Designing a minibinder for a Methylosinus VapC toxin

The target was a VapC family toxin of a type II toxin-antitoxin system from an unclassified Methylosinus.

Target sequence: MTIKGYLDANIFILAFERQGPVSDCARSVFDLVNERGAVAVISELLVAELLVHPIRKGDDRLAAVYSELLGSPTGFETRPIDRQVLVEAARQRAIRGKTKLPDAIHVATARLHACRAFVTADRKLEVAMDLESIDLGPHTVEAIRALA

Starting binder sequence: EEEEKEEEVKRVIPFLALLTAVLLKNPDGKPPSESRVEFVRRFFKFYARKLKEKGIDFDYEKAFEEAKKQ

Modelled complex:
Amino acid sequence: MTIKGYLDANIFILAFERQGPVSDCARSVFDLVNERGAVAVISELLVAELLVHPIRKGDDRLAAVYSELLGSPTGFETRPIDRQVLVEAARQRAIRGKTKLPDAIHVATARLHACRAFVTADRKLEVAMDLESIDLGPHTVEAIRALA
Amino acid sequence: EEEEKEEEVKRVIPFLALLTAVLLKNPDGKPPSESRVEFVRRFFKFYARKLKEKGIDFDYEKAFEEAKKQ
């Protein structure tokens, strides 16, 4: 069975803008998705999060890469920030008072679209109890597969 | 239709070229890591598979080698 895994902005930044072992791990998650070993769910919020830096730097090529990835199906389920997501994000923030709104929107999107895994490079991010938070690292792909 | 196939290729080819430029062309002139080279190659393969599902043959190995030259 193919599971759904949620990807946050840091996974994209590491895969497309960085080098080194952590970046290699991030790229392996995209390889898993591209080989159809998992379905990646993402939020339209990523448009706002990923485009800031390339726009600020005048890096038109990177901005165009992100725009195409987020606007075209490449194995991703790109989900809108609709009222249902916003209500759930408010619920998440009510339960976890330190969760900032962008993170709550990500968690809400993951919950509402049946994600089993939440892949993150941010160890401080608290997720819902029904989501498995998976740190990015050399065993991330194996951990995702184990949830199937 | 042939027109839909042409539009799909017109969208995919520039994206793959752009991806290659972003990931494989280091500003400091250093060669890209093998990991990055394979990452981009797998995107070429992924899009070739998507195009084939729509009846469009795309020689992704040739296209990837050509994109790296630019």
């Amino acid at each position: 069975m193919t599971i759904k895994g949620y990807l946050d902005a840091n996974i994209f930044i590491l895969a497309f803008e960085r080098q080194g072992p952590v970046s290699d791990c991030a790229r392996s998650v995209f390889d898993l998705v591209n080989e159809r070993g998992a379905v990646a769910v993402i939020s339209e919020l990523l448009v706002a999060e990923l485009l800031v830096h390339p726009i600020r730097k005048g890096d038109d090529r990177l901005a165009a890469v992100y725009s195409e990835l987020l606007g075209s199906p490449t194995g991703f389920e790109t989900r809108p920030i609709d009222r249902q997501v916003l209500v759930e994000a408010a619920r998440q923030r009510a339960i976890r008072g330190k969760t900032k709104l962008p993170d709550a929107i990500h968690v809400a999107t993951a919950r509402l679209h049946a994600c089993r895994a939440f892949v993150t490079a941010d160890r401080k991010l608290e997720v819902a109890m029904d989501l498995e938070s998976i740190d990015l690292g050399p065993h991330t792909v194996e951990a995702i597969r184990a949830l199937a | 239709e042939e027109e839909e196939k042409e539009e799909e290729v017109k969208r995919v080819i520039p994206f793959l070229a752009l991806l290659t430029a972003v990931l494989l062309k280091n500003p400091d002139g250093k060669p890209p890591s093998e990991s990055r080279v394979e990452f981009v190659r797998r995107f070429f393969k992924f899009y070739a598979r998507k195009l084939k599902e729509k009846g469009i043959d795309f020689d992704y190995e040739k296209a990837f080698e050509e994109a790296k030259k630019q």

All structures and binding outcomes described here were predicted by computer, and none was measured.

Round 1. F39H was predicted to be severely damaging. In the binder's second helix, Phe39 had rested against target Phe16, Arg27 and Phe30. With histidine there, the model could not place the binder reliably. The smaller, more polar ring was probably a poor partner for this largely aromatic patch. The starting design remained the incumbent.

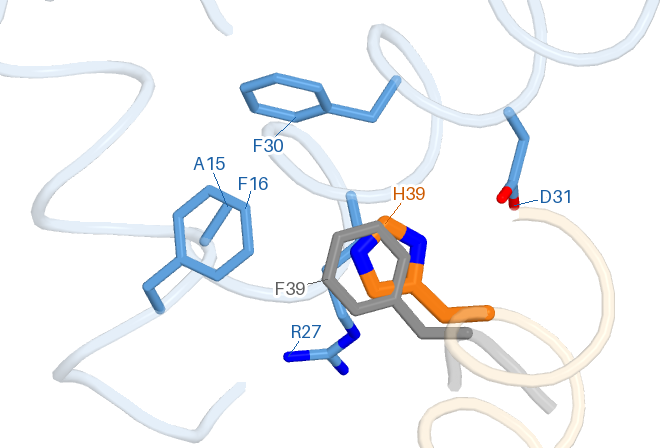
The F39H swap beside target Phe16, Arg27 and Phe30, with the old side chain gray, the new one orange and target residues blue. Here and below, any dashes link polar atoms that lie close in one sampled model; the discussion ignores those that don't recur across predictions.

Round 2. F15A+R42L+F46Y was far inferior by the score and was discarded. Binder Phe15, in the first helix, had covered target Val65, Glu68 and Leu69. In the second helix, Arg42 had formed a salt bridge with target Asp31, and Phe46 had touched target Asn34 and Thr74. Removing the Phe15 ring plausibly cost nonpolar contact, but no dependable complex emerged to show which swap mattered.

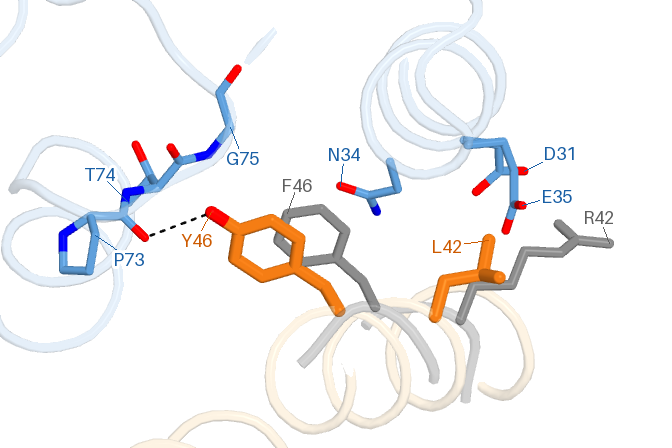
F46Y and R42L near target Asp31, Asn34 and Thr74.

Round 3. L18F+N26E+R42L was predicted to diminish binding, so the incumbent stayed. Binder Phe18 met the same target residues as the leucine had, Arg61, Ala64 and Val65, while loop position 26 still only grazed target Gln19. Binder Leu42 touched target Asp31 but could not pair with its charge. That loss may have contributed, as may the contacts lost between binder Phe15 and target Val65, and binder Leu19 and target Phe16.

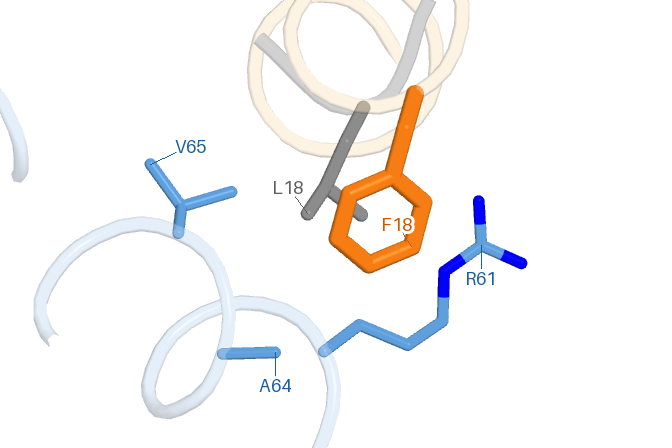
L18F beside target Arg61, Ala64 and Val65.

Round 4. A21I+F39H+Y47L was predicted to be heavily damaging and was dropped. Binder Ala21 had brushed target Arg61, and binder Tyr47 had lain against target Thr74. Their replacements could not be assessed because the placement was again uncertain. F39H alone had produced a similar result, and the added swaps did not rescue it.

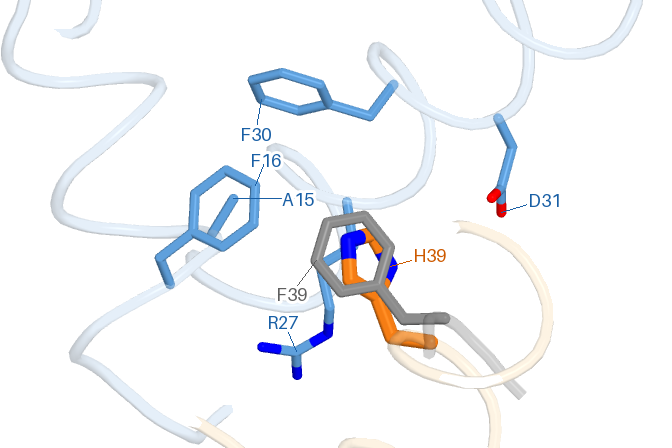
F39H among target Ala15, Phe16, Arg27 and Phe30.

Round 5. R36T was predicted to boost binding. In the second helix, binder Arg36 had hydrogen-bonded to the backbone of target Arg18, but its positive charge lay close to target Arg27. The short, neutral threonine hydrogen-bonded to target Gln19 and Arg27 instead, and binder Ser33 gained a bond to Gln19 as well. Relief of charge repulsion was a likely reason for the gain. This design became the incumbent.

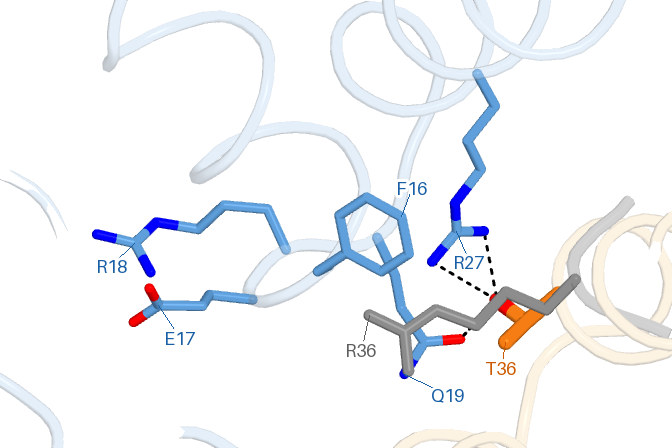
R36T near target Arg18, Gln19 and Arg27.

Round 6. L23M+F39M+R42S was superior by the score, and all three swaps were carried forward. Binder Met23 kept the leucine's contact with target Phe16. Flexible, nonpolar Met39 retained the partners of Phe39 and also reached target Ala15. Binder Ser42 traded the salt bridge to target Asp31 for hydrogen bonds to Asp31 and Asn34. A closer fit along the second helix may have outweighed the loss of another salt bridge, from binder Arg11 to target Glu68, though no swap could be credited individually.

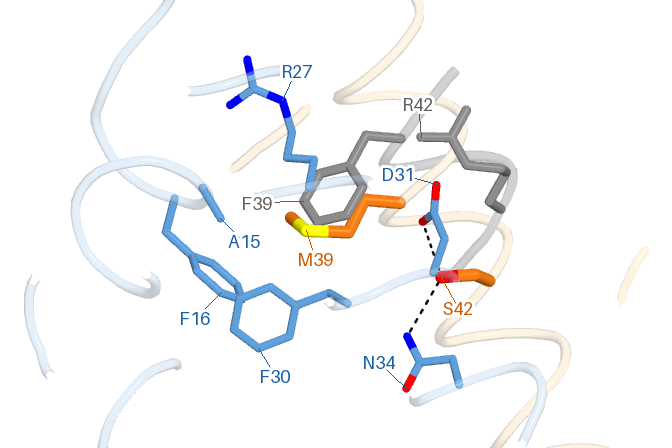
F39M and R42S facing target Ala15, Phe16, Phe30, Asp31 and Asn34.

Round 7. R11V+T36Y+S42T was predicted to be tolerated, without displacing the incumbent. Binder Arg11 had no persistent partner at this stage, and valine only skimmed target Glu68. Binder Tyr36 kept the hydrogen bond to target Arg27 and reached Phe16, Gln19 and the Arg18 backbone. Binder Thr42 preserved the serine's hydrogen bonds. The extra contact was perhaps offset by binder Glu38 approaching the like-charged target Glu35.

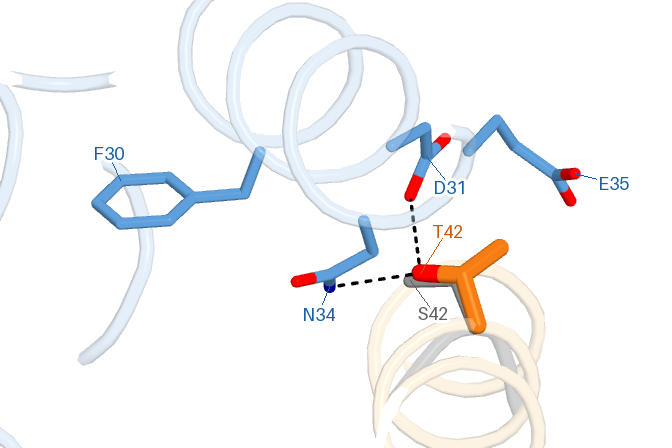
S42T beside target Asp31, Asn34 and Glu35.

Round 8. M39L+F43Y+R49W left the score essentially unchanged and was not adopted. Binder Leu39 held the aromatic patch but missed target Ala15, and Tyr43 kept the phenylalanine's contacts with target Phe16, Asn34 and Leu69. Binder Trp49 lay against target Arg36, removing a close pairing of positive charges, but the salt bridge from binder Glu53 to that arginine disappeared. Gains and losses may have cancelled.

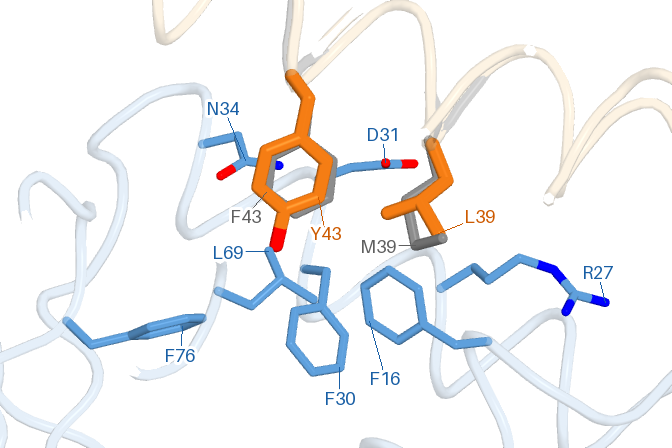
M39L and F43Y near target Phe16, Phe30, Asn34 and Leu69.

Round 9. K50Y was predicted to be neutral, and the incumbent stood. Late in the second helix, binder Lys50 had only skirted the target loop at Pro73 and Thr74. Tyrosine made similarly faint contact with Pro73, so its ring apparently buried too little surface to matter.

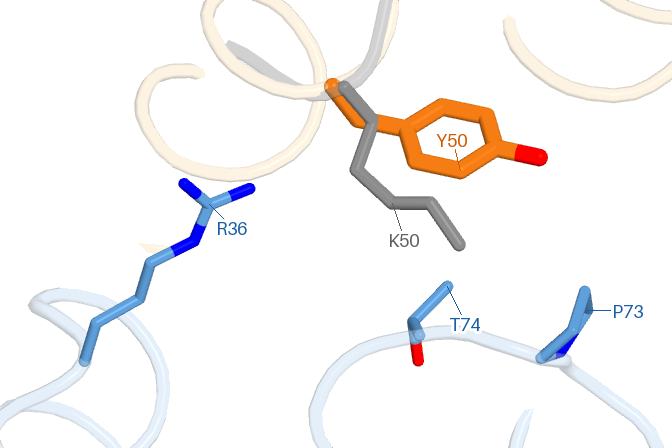
K50Y beside target Pro73 and Thr74.

Round 10. L18D+F46A+K50Y was predicted to be advantageous and became the incumbent. Binder Asp18 gave up the leucine's contacts with target Ala64 and Val65 but formed a salt bridge with Arg61. Binder Ala46 kept only target Asn34, while Tyr50 now settled against target Pro73 and Thr74, possibly using room vacated by Phe46. Binder Arg11 also regained target Glu68 and hydrogen-bonded to the Gly71 backbone. Because K50Y alone had been neutral, the gain presumably required at least one of the other swaps.

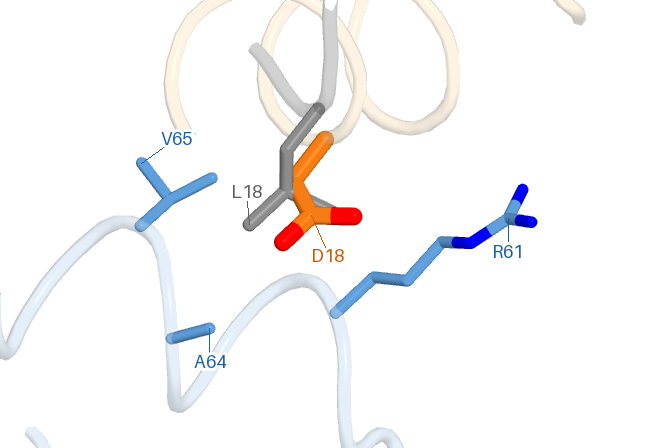
L18D beside target Arg61, Ala64 and Val65.

Round 11. M39I+S42K+Y47F was inferior by the score and was set aside. Branched binder Ile39 missed target Ala15. Binder Lys42 formed a salt bridge with target Glu35 but surrendered the hydrogen bonds to Asp31 and Asn34. Without a hydroxyl, binder Phe47 lost the tyrosine's bonds to target Glu68 and Ser72. The new charge pair seemed insufficient to replace these polar contacts.

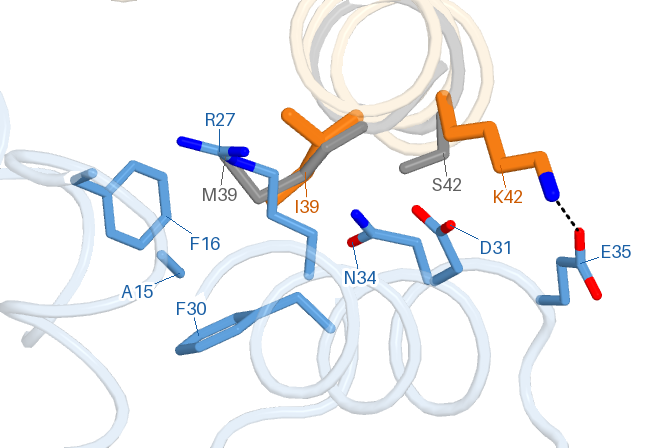
M39I and S42K near target Phe16, Phe30, Asp31, Asn34 and Glu35.

Round 12. M23Y+T36D+F43L was predicted to diminish binding and was not kept. Binder Tyr23 added a hydrogen bond to the backbone of target Phe16, and Asp36 formed a salt bridge with target Arg27. However, binder Phe43 had reached target Phe16, Phe30, Asn34, Leu69 and Phe76, whereas leucine retained only Asn34. Binder Leu19 also left target Phe16. Poorer coverage of the nonpolar surface in this combination may have outweighed the polar gains.

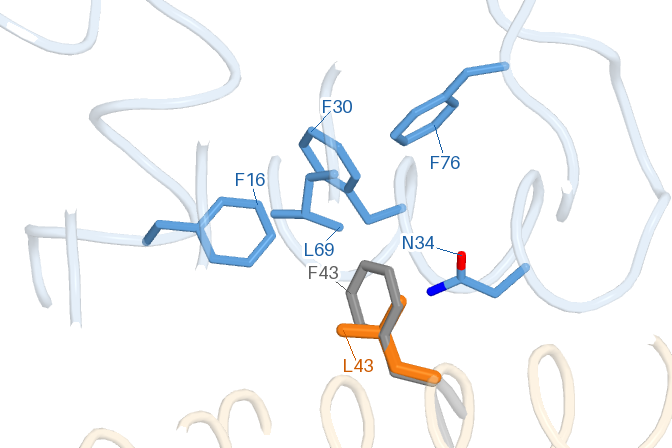
F43L among target Phe16, Phe30, Asn34, Leu69 and Phe76.

Round 13. E7K+E38K+A67M was predicted to be tolerated, leaving the incumbent in place. Binder positions 7 and 67, in the first and third helices, had no lasting target contact before or after. Binder Lys38 lay closer against target Asp31 than the glutamate had, but formed no salt bridge, which may explain why reversing the charge brought no benefit.

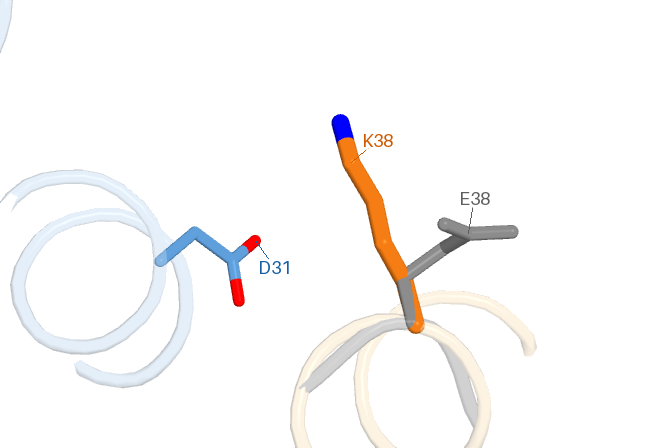
E38K beside target Asp31.

Round 14. Y60W made no appreciable difference to the score and was not retained. Neither aromatic side chain at this position in the binder's third helix engaged the target, so the larger ring presumably had nothing to add to the interface.

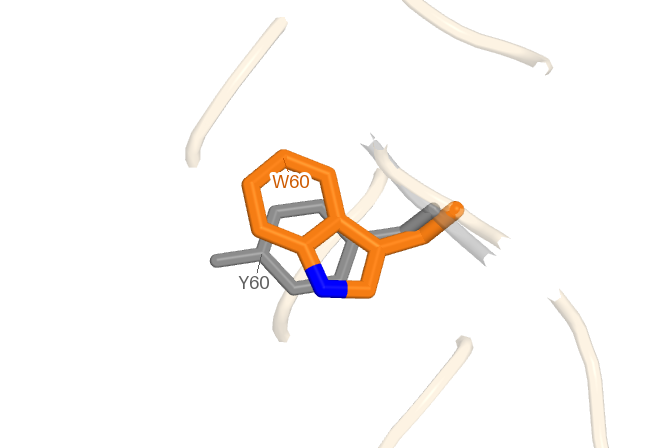
Y60W, with no target residue near enough to be drawn.

Round 15. R11Q+V22M+S42W was predicted to diminish binding sharply and was rejected. Binder Gln11 lost the arginine's hold on target Glu68, Gly71 and Pro73. Binder Met22 stayed with target Arg61 but left Leu62. Bulky Trp42 abandoned target Asp31 and Asn34 for Phe30, Leu69 and Phe76. The whole binder moved, and its Asp18 lost the salt bridge to target Arg61. Tryptophan may have forced the move, although it was never tested alone.

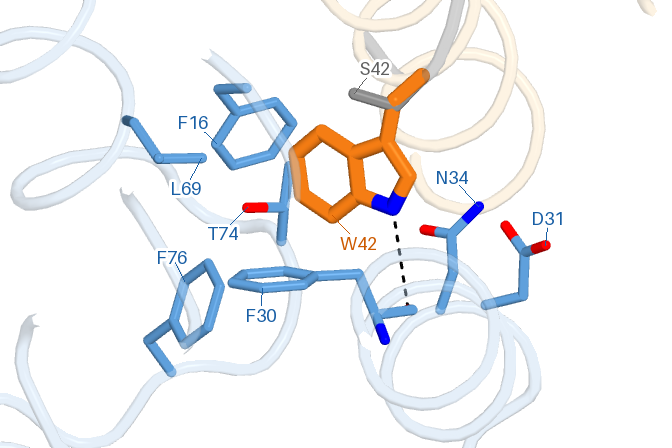
S42W near target Phe30, Asp31, Asn34, Leu69 and Phe76, with the old binder superimposed on the new placement.

Round 16. F43L+A46R+E53T scored level with the incumbent, which was retained. Binder Leu43 kept target Phe16 and Asn34 but lost Phe30, Leu69 and Phe76, and binder Thr53 gave up the salt bridge to target Arg36. In return, binder Arg46 hydrogen-bonded to target Asn34 and Thr74 and reached Gly75 and Phe76, while binder Lys45 paired with target Glu35. These additions may have compensated, suggesting that the cost of F43L depended on its neighbors.

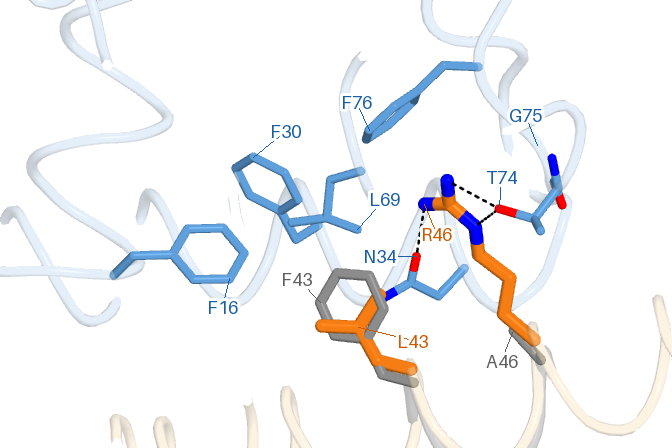
F43L and A46R near target Phe16, Asn34, Thr74 and Phe76.

Round 17. F15N+F43H+Y50F was predicted to be damaging and was discarded. Binder Asn15 touched target Glu68 but no longer Val65 or Leu69. Binder His43 hydrogen-bonded to target Asn34 and lost all the phenylalanine's nonpolar partners, while binder Phe50 kept target Pro73 but not Thr74. Placing polar side chains over hydrophobic surface on both helices was the likeliest cause.

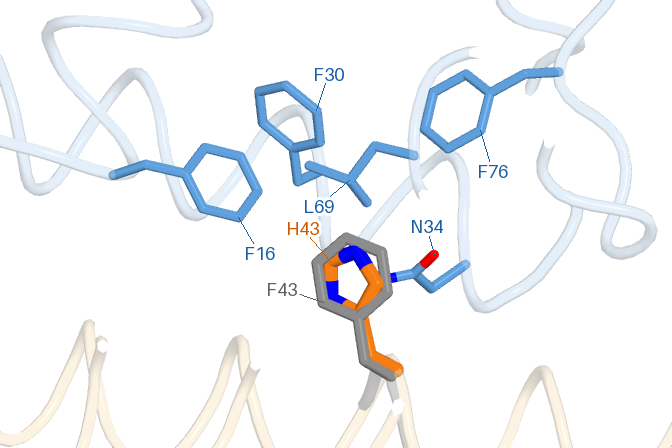
F43H facing target Phe16, Phe30, Asn34, Leu69 and Phe76.

The best design overall came from round 10 and carried L18D+L23M+R36T+F39M+R42S+F46A+K50Y. It was far superior to the start by the score, and its interface was predicted with confidence.

Final binder sequence: EEEEKEEEVKRVIPFLADLTAVMLKNPDGKPPSESTVEMVRSFFKAYARYLKEKGIDFDYEKAFEEAKKQ

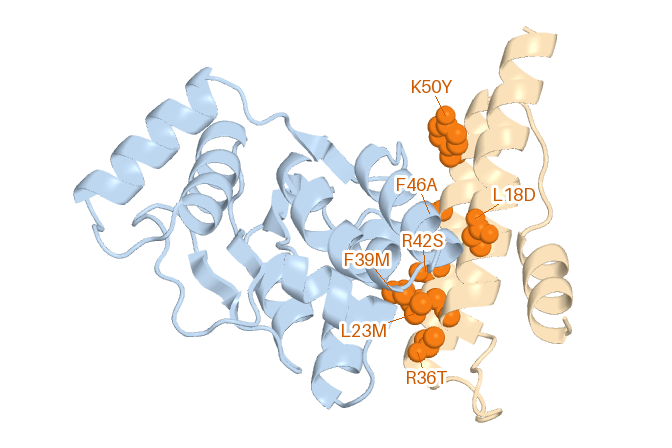
The whole final complex, with the target pale blue, the binder pale orange and side chains that differ from the start shown as orange spheres.

The predictions favored a binder whose first two helices covered target Phe16, Phe30, Val65 and Leu69 with nonpolar side chains. Binder Phe15, Leu19, Met23, Met39 and Phe43 carried this core. Position 39 also accommodated leucine and position 43 tyrosine, in a design that scored level.

Around the core, the predictions favored matched polar groups: binder Asp18 against target Arg61, a neutral hydroxyl-bearing residue at binder position 36 beside target Arg27, and serine or threonine at binder position 42 for target Asp31 and Asn34. Binder Arg11 and Tyr47 bonded to target Glu68 and the loop after it, and binder Tyr50, accompanied by Ala46, lay along target Pro73 and Thr74.

Arginine at binder position 36 and histidine at 39 were the clearest things to avoid, since each was compared directly through a single swap. Alanine or asparagine at 15, histidine at 43, and leucine, lysine or tryptophan at 42 appeared only in combinations predicted to diminish binding, so the evidence against each was less direct.